The target is an alkylhydroperoxidase: MYLKTVSDDEATGELAEVYEAERSDMGAVMNATRSLSARPDLAAPVEALLHQLRDGFSLGLEAFRMITLVVAKNVPSSYCSHVYFRGLSRFTGREKALAIQKDHRSAGLSEREVAMLDYAEQIAVDASRIDETHIERLRGVGFSDLEIADIAYAASFRSFLSRYFDAVGATAEPEFLDADEAVRATLSVGKA

The starting nanobody, with both chains numbered sequentially: QVQLQESGGGLVQAGGSLRLSCAASGTDIGGSRPGWYRQAPGKEREFVAAIGILGGTKYADSVKGRFTISRDNAKNTVYLQMNSLKPEDTAVYYCAVKESRWFSSPRPIYWGQGTQVTVSS

In silico complex, binder last:
């Protein structure tokens, strides 16, 4: 962590509520969450947006995790890649999650899923290249405008988080690192 | 399908020790918040201990310093080491797993069938 953050003992108000909720859920405050406290008044709104987006995601949590992992690769973010590889693995298993991370076009996904992840990838790499043909492709495989908006929100918000965490020096906790060295190396797509 | 299988219960004299185990299948305990609860006859089920993904532990006041929760993620198993047992610790002990919001939504709680611990005076 490059910046001063608020410790557990120093946290008050909404920040203390965020910290307590995360300790209750995770057993400690994540480095990513602590990094948000470098600007203390923004930690709770950022966490609330993440929870609202994820919990109400129109395409379900598995799709949310696929988007998150693909975006993390392409920002790039090692931290988010390590964390969300584990998140996606609970839905797909480790082998398929790794295949998606390596190349989502060759991981046995449906045409609809590939279109979603192509769009998310483009948002992470350079959203200025998106035009109506990208939207037409998504509609052509059955996405509604609400669903497309959700994909765009998920990809853009992950890009925001991933960039912020690296910008302020948040690093993955050892508990998120895979036991297999080859998998850890694959997921270390950016900062160590 | 999530299944939780407790073992290690039994009869023990006051001051003795037991180690409970809970083997999980259908979920990864390394991505969840496993814990132990207990229910004595005629009482409500109460929290005993839990361990989070990041290794932080929480204990009921009645067991702090005597009980230790741990886990082995490679074996997908959570343990409860119970030392200095008292007759008041007599209960059915349940393994429970709460899914973390990082890995699951909704976040149900899964329960084992329980294992009896009886502490004689």
């Amino acid at each position: 962590m490059y910046l001063k953050t608020v410790s557990d003992d120093e946290a008050t108000g909404e920040l203390a509520e965020v910290y307590e909720a995360e300790r209750s859920d995770m057993g400690a405050v994540m480095n990513a969450t602590r990094s948000l406290s470098a600007r203390p008044d923004l930690a709770a709104p950022v966490e609330a947006l993440l929870h609202q987006l994820r919990d109400g995601f129109s395409l379900g949590l598995e799709a949310f995790r696929m988007i998150t992992l693909v975006v993390a690769k392409n920002v790039p973010s090692s931290y988010c890649s390590h964390v969300y590889f584990r998140g996606l693995s609970r839905f797909t298993g480790r082998e398929k999650a790794l295949a998606i991370q390596k190349d989502h076009r060759s991981a046995g996904l449906s045409e609809r899923e590939v279109a979603m992840l192509d769009y998310a990838e483009q948002i992470a790499v350079d959203a200025s290249r998106i035009d109506e043909t990208h939207i037409e492709r998504l509609r052509g495989v059955g996405f509604s405008d609400l669903e497309i908006a959700d994909i765009a929100y998920a990809a853009s918000f992950r890009s925001f988080l991933s960039r912020y965490f690296d910008a302020v020096g948040a690093t993955a906790e050892p508990e998120f690192l895979d036991a297999d060295e080859a998998v850890r190396a694959t997921l270390s797509v950016g900062k160590a | 399908q999530v299944q939780l299988q407790e073992s290690g219960g039994g009869l023990v004299q006051a001051g003795g020790s037991l180690r409970l185990s809970c083997a999980a299948s259908g979920t990864d305990i390394g991505g969840s918040r496993p814990g132990w609860y207990r229910q004595a006859p005629g009482k409500e089920r109460e929290f005993v201990a839990a361990i989070g993904i990041l290794g932080g532990t929480k204990y009921a006041d009645s067991v702090k310093g005597r009980f230790t929760i741990s886990r082995d993620n490679a074996k997908n198993t959570v343990y409860l080491q119970m030392n200095s047992l008292k007759p008041e610790d007599t209960a059915v002990y349940y393994c429970a797993v709460k899914e973390s919001r990082w890995f699951s939504s909704p976040r149900p709680i899964y329960w084992g069938q329980g294992t009896q611990v009886t502490v004689s005076s």

All structures and binding outcomes here were computed, with no measured affinities behind them.

## Mutant 1

Arg33Thr/Gly56Asn was far inferior to the starting design by the score, and gave no reliable pose. In CDR1, Arg33 had lain against target Ser24 and Asp25, hydrogen bonding to the Ser24 backbone, while Gly56 in CDR2 had bonded backbone to backbone with target Gly27. Either substitution could have disturbed this edge, and the starting design remained the incumbent.

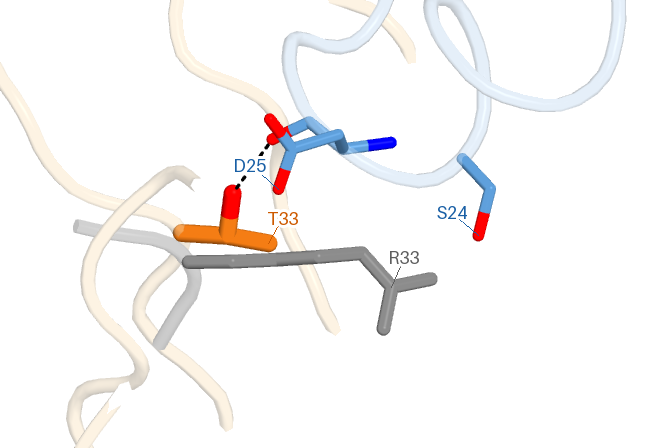
Arg33Thr near target Ser24 and Asp25, with the old side chain gray, the new one orange and target residues blue. Only one of the repeated predictions is pictured each time, with dashes for its possible hydrogen bonds; a bond that most other predictions lack is treated as absent in the text.

## Mutant 2

Trp102Leu/Ser105Pro, both in CDR3, was predicted to bind more tightly and became the incumbent. Like tryptophan, leucine contacted target Met26, Met30 and Tyr84 and kept a backbone bond to Arg65, but it traded Val83 for Phe176. Pro105 only grazed target Leu61. Leucine may fit this hydrophobic pocket better, or proline may steady the loop; the pair did not separate them.

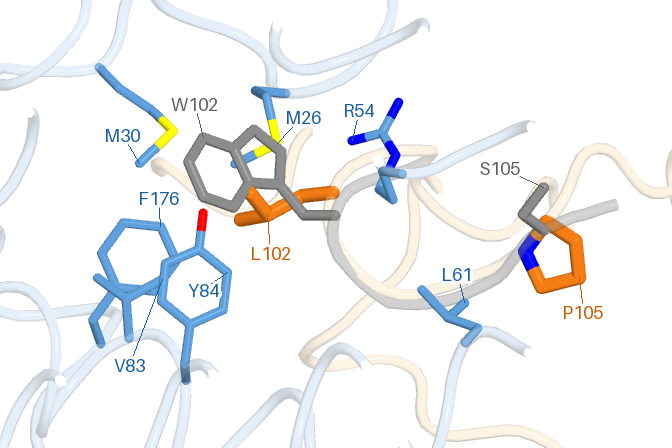
Trp102Leu/Ser105Pro with target Met26, Met30, Leu61, Val83, Tyr84 and Phe176.

## Mutant 3

Asp28Glu left predicted affinity essentially unchanged and was not kept. The CDR1 aspartate had formed salt bridges with target Arg86 and Arg90, whereas the longer glutamate paired only with Arg86. The bridge to Arg90 apparently mattered little.

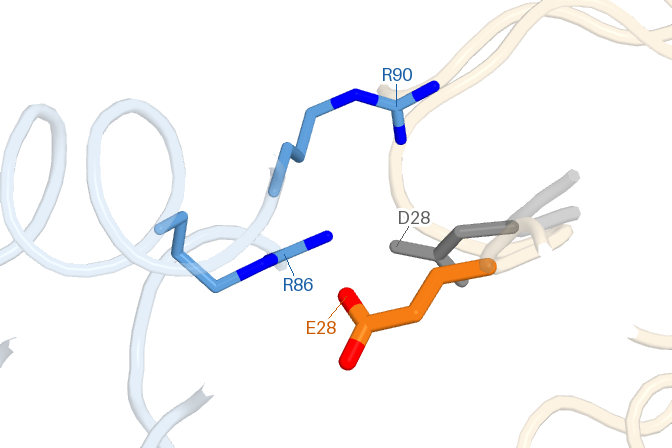
Asp28Glu beside target Arg86 and Arg90.

## Mutant 4

Thr27Asp/Ser100His was expected to reduce affinity. Asp27 in CDR1 gained a salt bridge to target Arg90, but binder Asp28 lost its own, so one acid simply took over from another. In CDR3, histidine rested on target Asp25 and Met26 without serine's hydrogen bond to Asp25, plausibly a poor exchange.

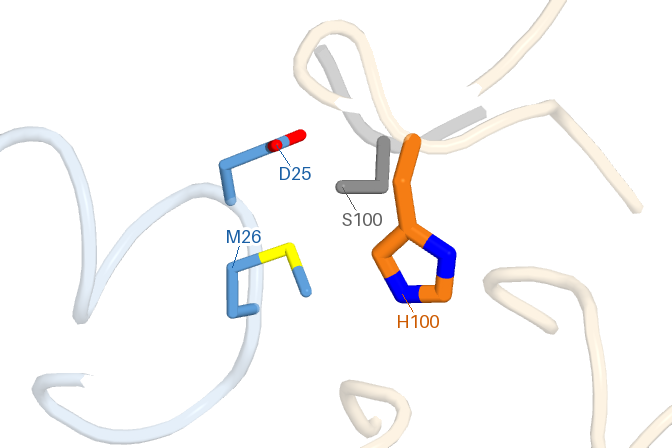
Ser100His with target Asp25 and Met26.

## Mutant 5

The score placed Arg33Lys/Leu102Val below the incumbent. Lysine preserved the hydrogen bond to the target Ser24 backbone. Valine still touched target Met26 and Met30 but no longer reached Tyr84 or Phe176, suggesting that it underfilled the pocket, even though binder Phe103 picked up Val83 and Tyr84.

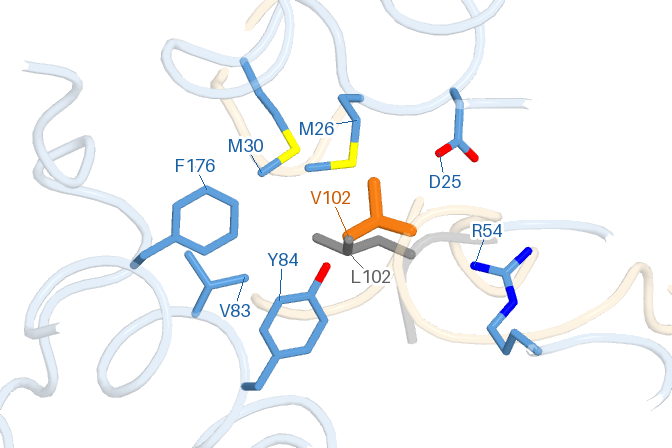
Leu102Val among target Met26, Met30, Tyr84 and Phe176.

## Mutant 6

Gly52Ser/Leu102Glu was predicted to bind far more weakly. Serine in CDR2, like glycine, merely brushed target Met26 and Gly27. Glutamate found a salt bridge to target Arg54 and a hydrogen bond to Tyr84, but gave up leucine's hydrophobic packing and approached the like charge of Glu22. Those polar gains probably could not repay placing an acid in this pocket.

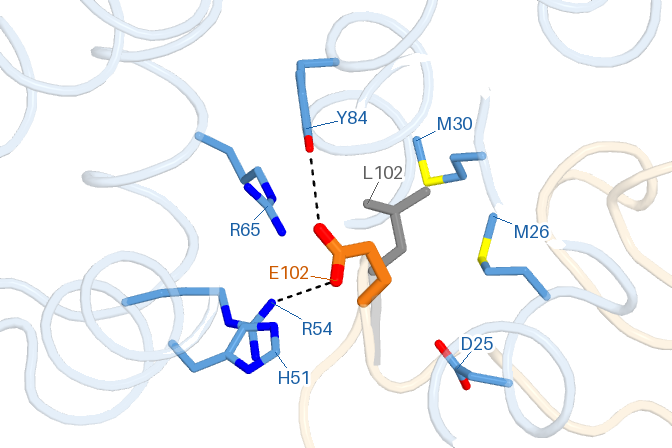
Leu102Glu with target Met26, Met30, Arg54 and Tyr84.

## Mutant 7

With Gly56Ser/Leu102Pro, predicted affinity fell sharply and no convincing complex emerged. Proline lacks leucine's reach and restricts a backbone that had bonded to target Arg65. Gly56 had scarcely touched target Gly27, but serine could have hindered a loop shape that needed glycine.

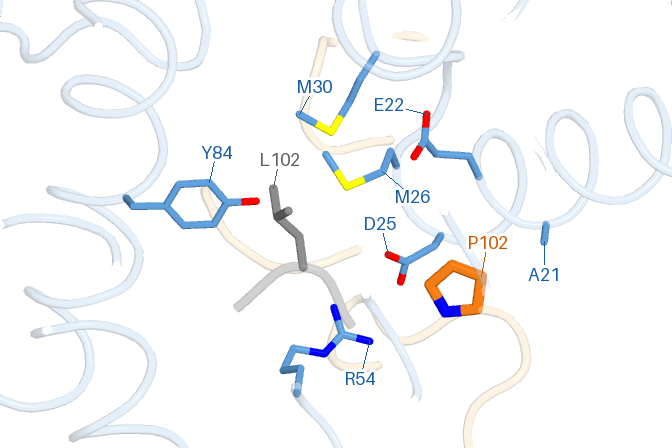
Leu102Pro laid onto the earlier design's pose, near target Met26, Met30 and Tyr84.

## Mutant 8

Gly31Tyr/Ser100Arg was far inferior by the score, and its placement was uncertain. Gly31 in CDR1 had sat at the fringe of target Arg86 and Arg90, and Ser100 had bonded to Asp25. Both replacements were much larger, so crowding was a possible cause, despite arginine's complementary charge to Asp25.

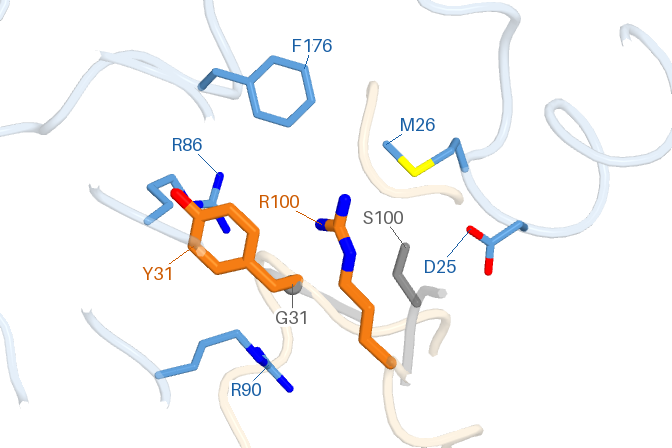
Gly31Tyr/Ser100Arg laid onto the earlier design's pose, with target Asp25, Met26, Arg86 and Arg90.

## Mutant 9

Gly56Leu/Phe103Trp was expected to reduce affinity greatly, and yielded no trustworthy pose. Phe103 in CDR3 had nestled against target Arg86, Gly87, Arg90 and Phe176. An indole may have been too large there, although the loss of Gly56 could equally have been responsible.

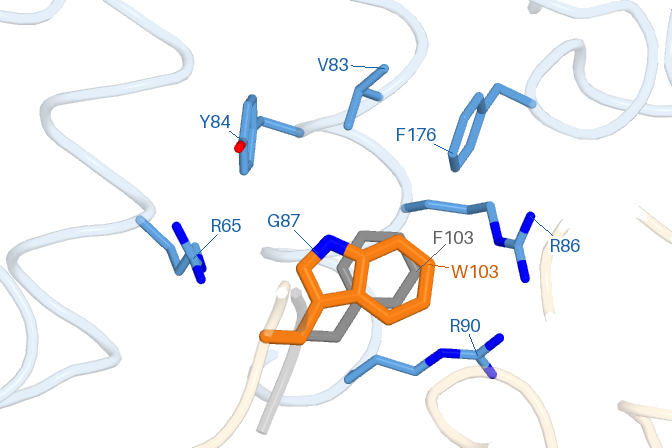
Phe103Trp with target Arg86, Gly87, Arg90 and Phe176.

## Mutant 10

Weaker binding was predicted for Gly30Lys/Ser100Ala. In CDR1, the backbone bond from Gly30 to target Arg86 gave way to a lysine bond to the Leu177 backbone. Alanine, lacking a hydroxyl, lost the bond to target Asp25. Either loss could have contributed.

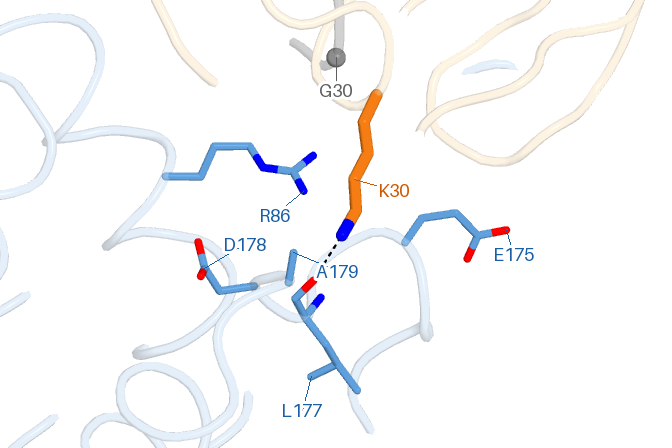
Gly30Lys near target Arg86 and Leu177.

## Mutant 11

Gly31Asn/Leu54Ile was superior by the score and became the incumbent. Asn31 stayed at the margin of target Arg86 and Arg90. Ile54 in CDR2 retained the backbone bond to target Met26 and the packing against Met26, Ala28, Met30, Glu173 and Phe176, and added Glu175, to which binder Gly55 now also bonded. The branched side chain may have seated the loop better, though Asn31's share was unresolved. Binder Arg33 lost its bond to target Ser24.

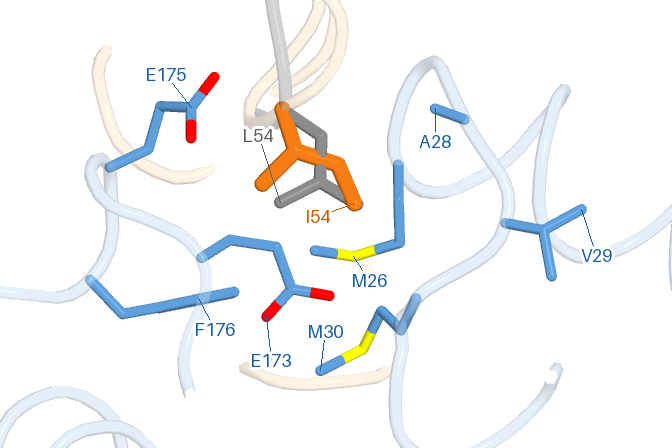
Leu54Ile among target Met26, Ala28, Met30, Glu173, Glu175 and Phe176.

## Mutant 12

Ser100His/Leu102Tyr was predicted to bind much more weakly, with no dependable pose. It removed both the serine bonded to target Asp25 and the leucine contacting Met26, Val83, Tyr84 and Phe176. Tryptophan had been accommodated at 102, so size alone was an unlikely explanation; tyrosine's hydroxyl or the adjacent histidine may have interfered.

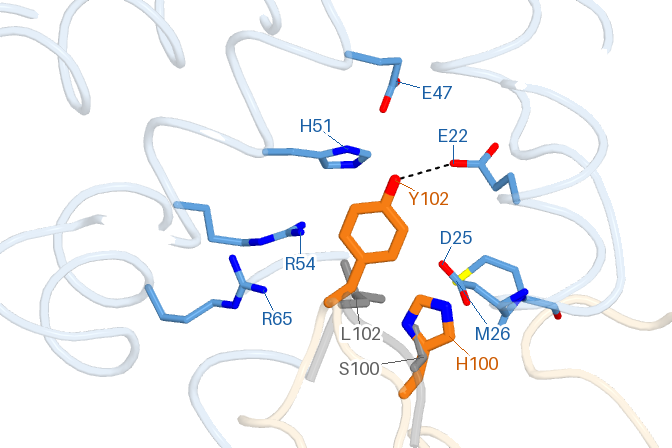
Ser100His/Leu102Tyr with target Asp25, Met26, Arg54 and Arg65.

## Mutant 13

Ser104Ala was about level with the incumbent by the score and was not adopted. This CDR3 serine had only skimmed target Leu61, and alanine skimmed Leu61 and Arg90. The hydroxyl seemed dispensable, as did the bond from binder Gly55 to target Glu175, which disappeared.

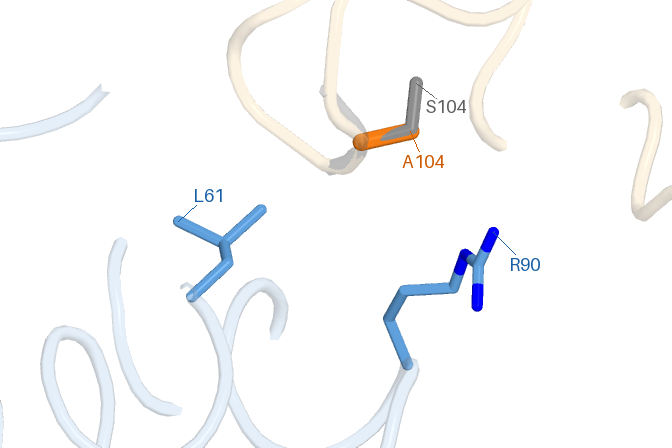
Ser104Ala near target Leu61 and Arg90.

## Mutant 14

Gly52Asp/Gly56Pro brought a large drop in expected affinity. Aspartate lay against target Met26 and Gly27, while proline made no lasting target contact. An acid without a charged partner may have been costly, or proline may have distorted CDR2.

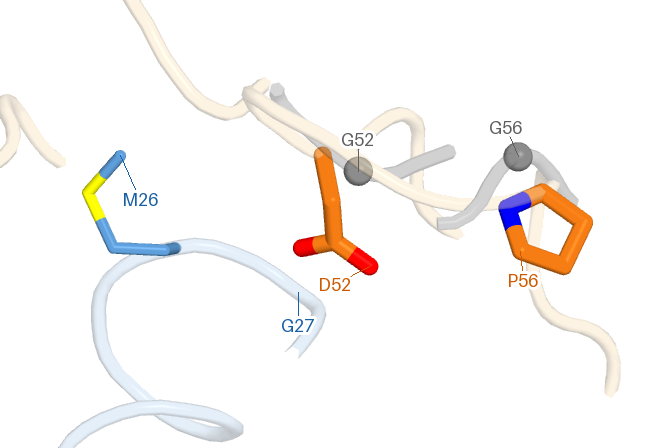
Gly52Asp/Gly56Pro with target Met26 and Gly27.

## Mutant 15

Gly56Arg/Phe103Ile was far inferior by the score and could not be placed reliably. Isoleucine lacks the flat ring that had lain on target Arg86, Gly87 and Arg90. However, Gly56, which barely reached target Glu175, was again replaced, so the cause stayed ambiguous.

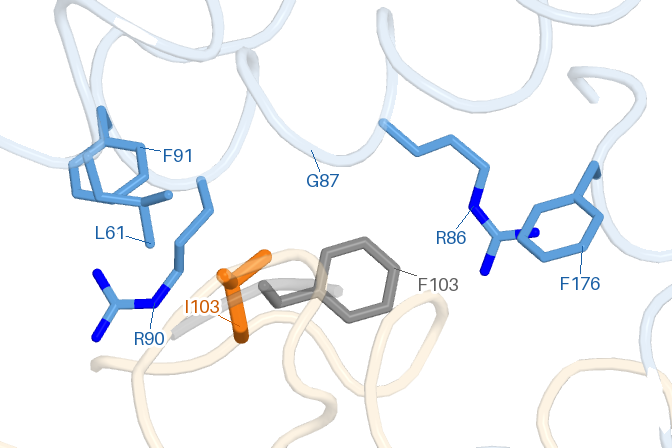
Phe103Ile with target Arg86, Gly87, Arg90 and Phe176.

## Mutant 16

Gly55Lys/Leu102Arg was predicted to bind more weakly. Lysine in CDR2 lost the backbone bond to target Glu175 and formed no salt bridge. Arginine paired with target Glu22 and packed against Met26, Met30 and Tyr84, but relinquished Val83 and Phe176. Again, a charge seemed a poor substitute for leucine, though lysine may have contributed.

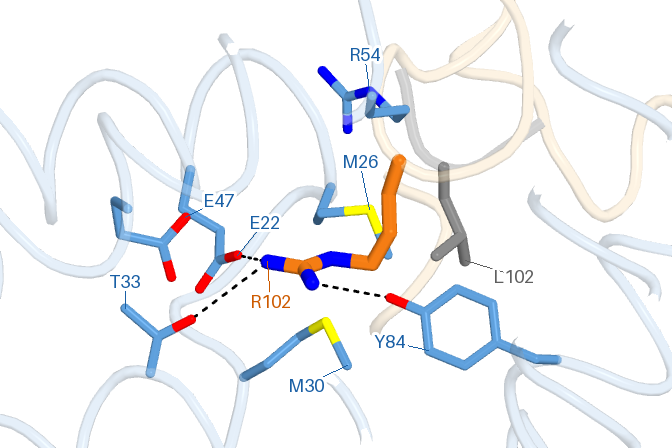
Leu102Arg with target Glu22, Met26, Met30 and Tyr84.

## Mutant 17

Glu99Leu/Pro105Tyr, both in CDR3, was expected to reduce affinity. Leucine could not maintain glutamate's salt bridge to target Arg90. Tyrosine gained packing on target Asp55, and binder Arg107 paired with Asp25, but these apparently did not offset losing the bridge, proline's rigidity, or both.

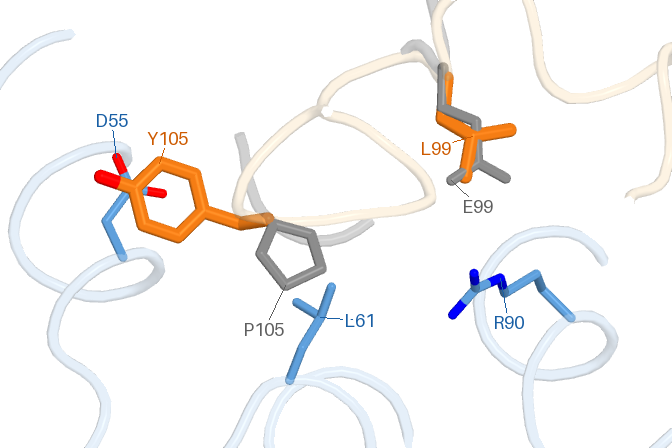
Glu99Leu/Pro105Tyr with target Asp55, Leu61 and Arg90.

## Mutant 18

Gly52Tyr was expected to enhance affinity and became the incumbent. Where glycine had hardly touched target Met26 and Gly27, the ring packed against both, probably filling unused space. Binder Asn31 gained hydrogen bonds to target Arg86, and binder Gly26 a backbone bond to Arg90, while Ile53 and Gly55 lost backbone bonds to target Met26 and Glu175, respectively. As a lone substitution, tyrosine could be credited with the gain.

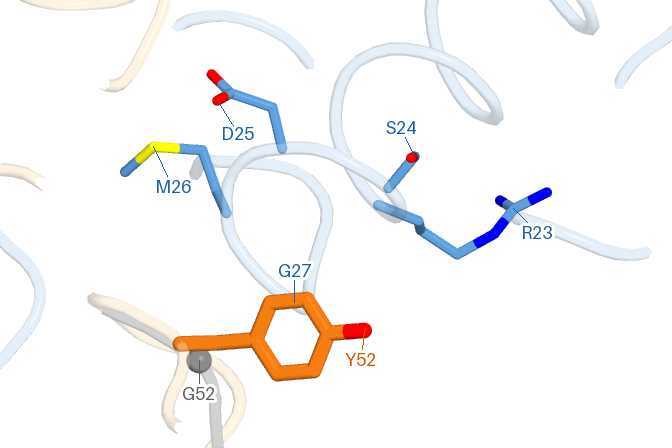
Gly52Tyr beside target Met26 and Gly27.

## What this target wants

The best design carried Gly31Asn/Gly52Tyr/Leu54Ile/Trp102Leu/Ser105Pro. It was far superior to the start by the score, with a confidently modelled interface.

Its sequence: QVQLQESGGGLVQAGGSLRLSCAASGTDIGNSRPGWYRQAPGKEREFVAAIYIIGGTKYADSVKGRFTISRDNAKNTVYLQMNSLKPEDTAVYYCAVKESRLFSPPRPIYWGQGTQVTVSS

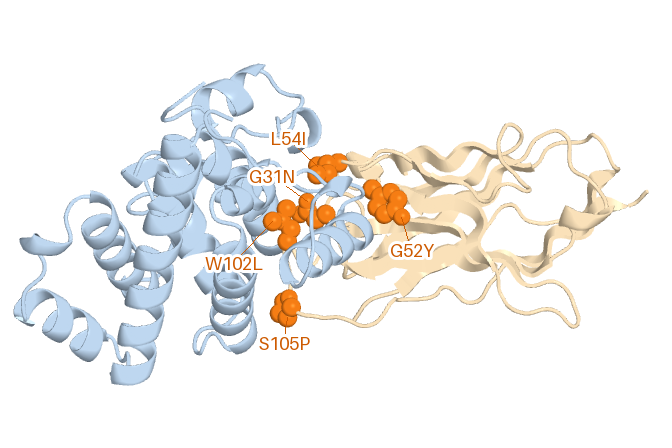
The final complex, with the target pale blue, the binder pale orange and side chains that differ from the start as orange spheres.

The predictions favored hydrophobic packing around target Met26, Met30 and Phe176, supplied by Tyr52, Ile53 and Ile54 in CDR2 and Leu102 in CDR3. Position 52 benefited from an aromatic ring, and 102 seemed best served by a medium aliphatic side chain reaching Val83 and Tyr84. Binder Phe103 covered the adjoining target surface at Arg86 and Gly87.

Around this core, the favored designs kept Ser100's hydroxyl for target Asp25, Glu99's acid for Arg90, and Gly30 and Asn31 for hydrogen bonds to Arg86. Binder Arg33 bonded to the target Ser24 backbone, Arg101 engaged His51 and Asp55, and Pro105 rested on Asp55 and Leu61. Positions 28 and 104 tolerated conservative changes.

The predictions argued against charges, proline or a shorter side chain at 102, and against replacing Gly56, Ser100 or Phe103, although each of those warnings came from paired substitutions. New salt bridges never sufficed to raise predicted affinity when packing or an existing polar contact was sacrificed.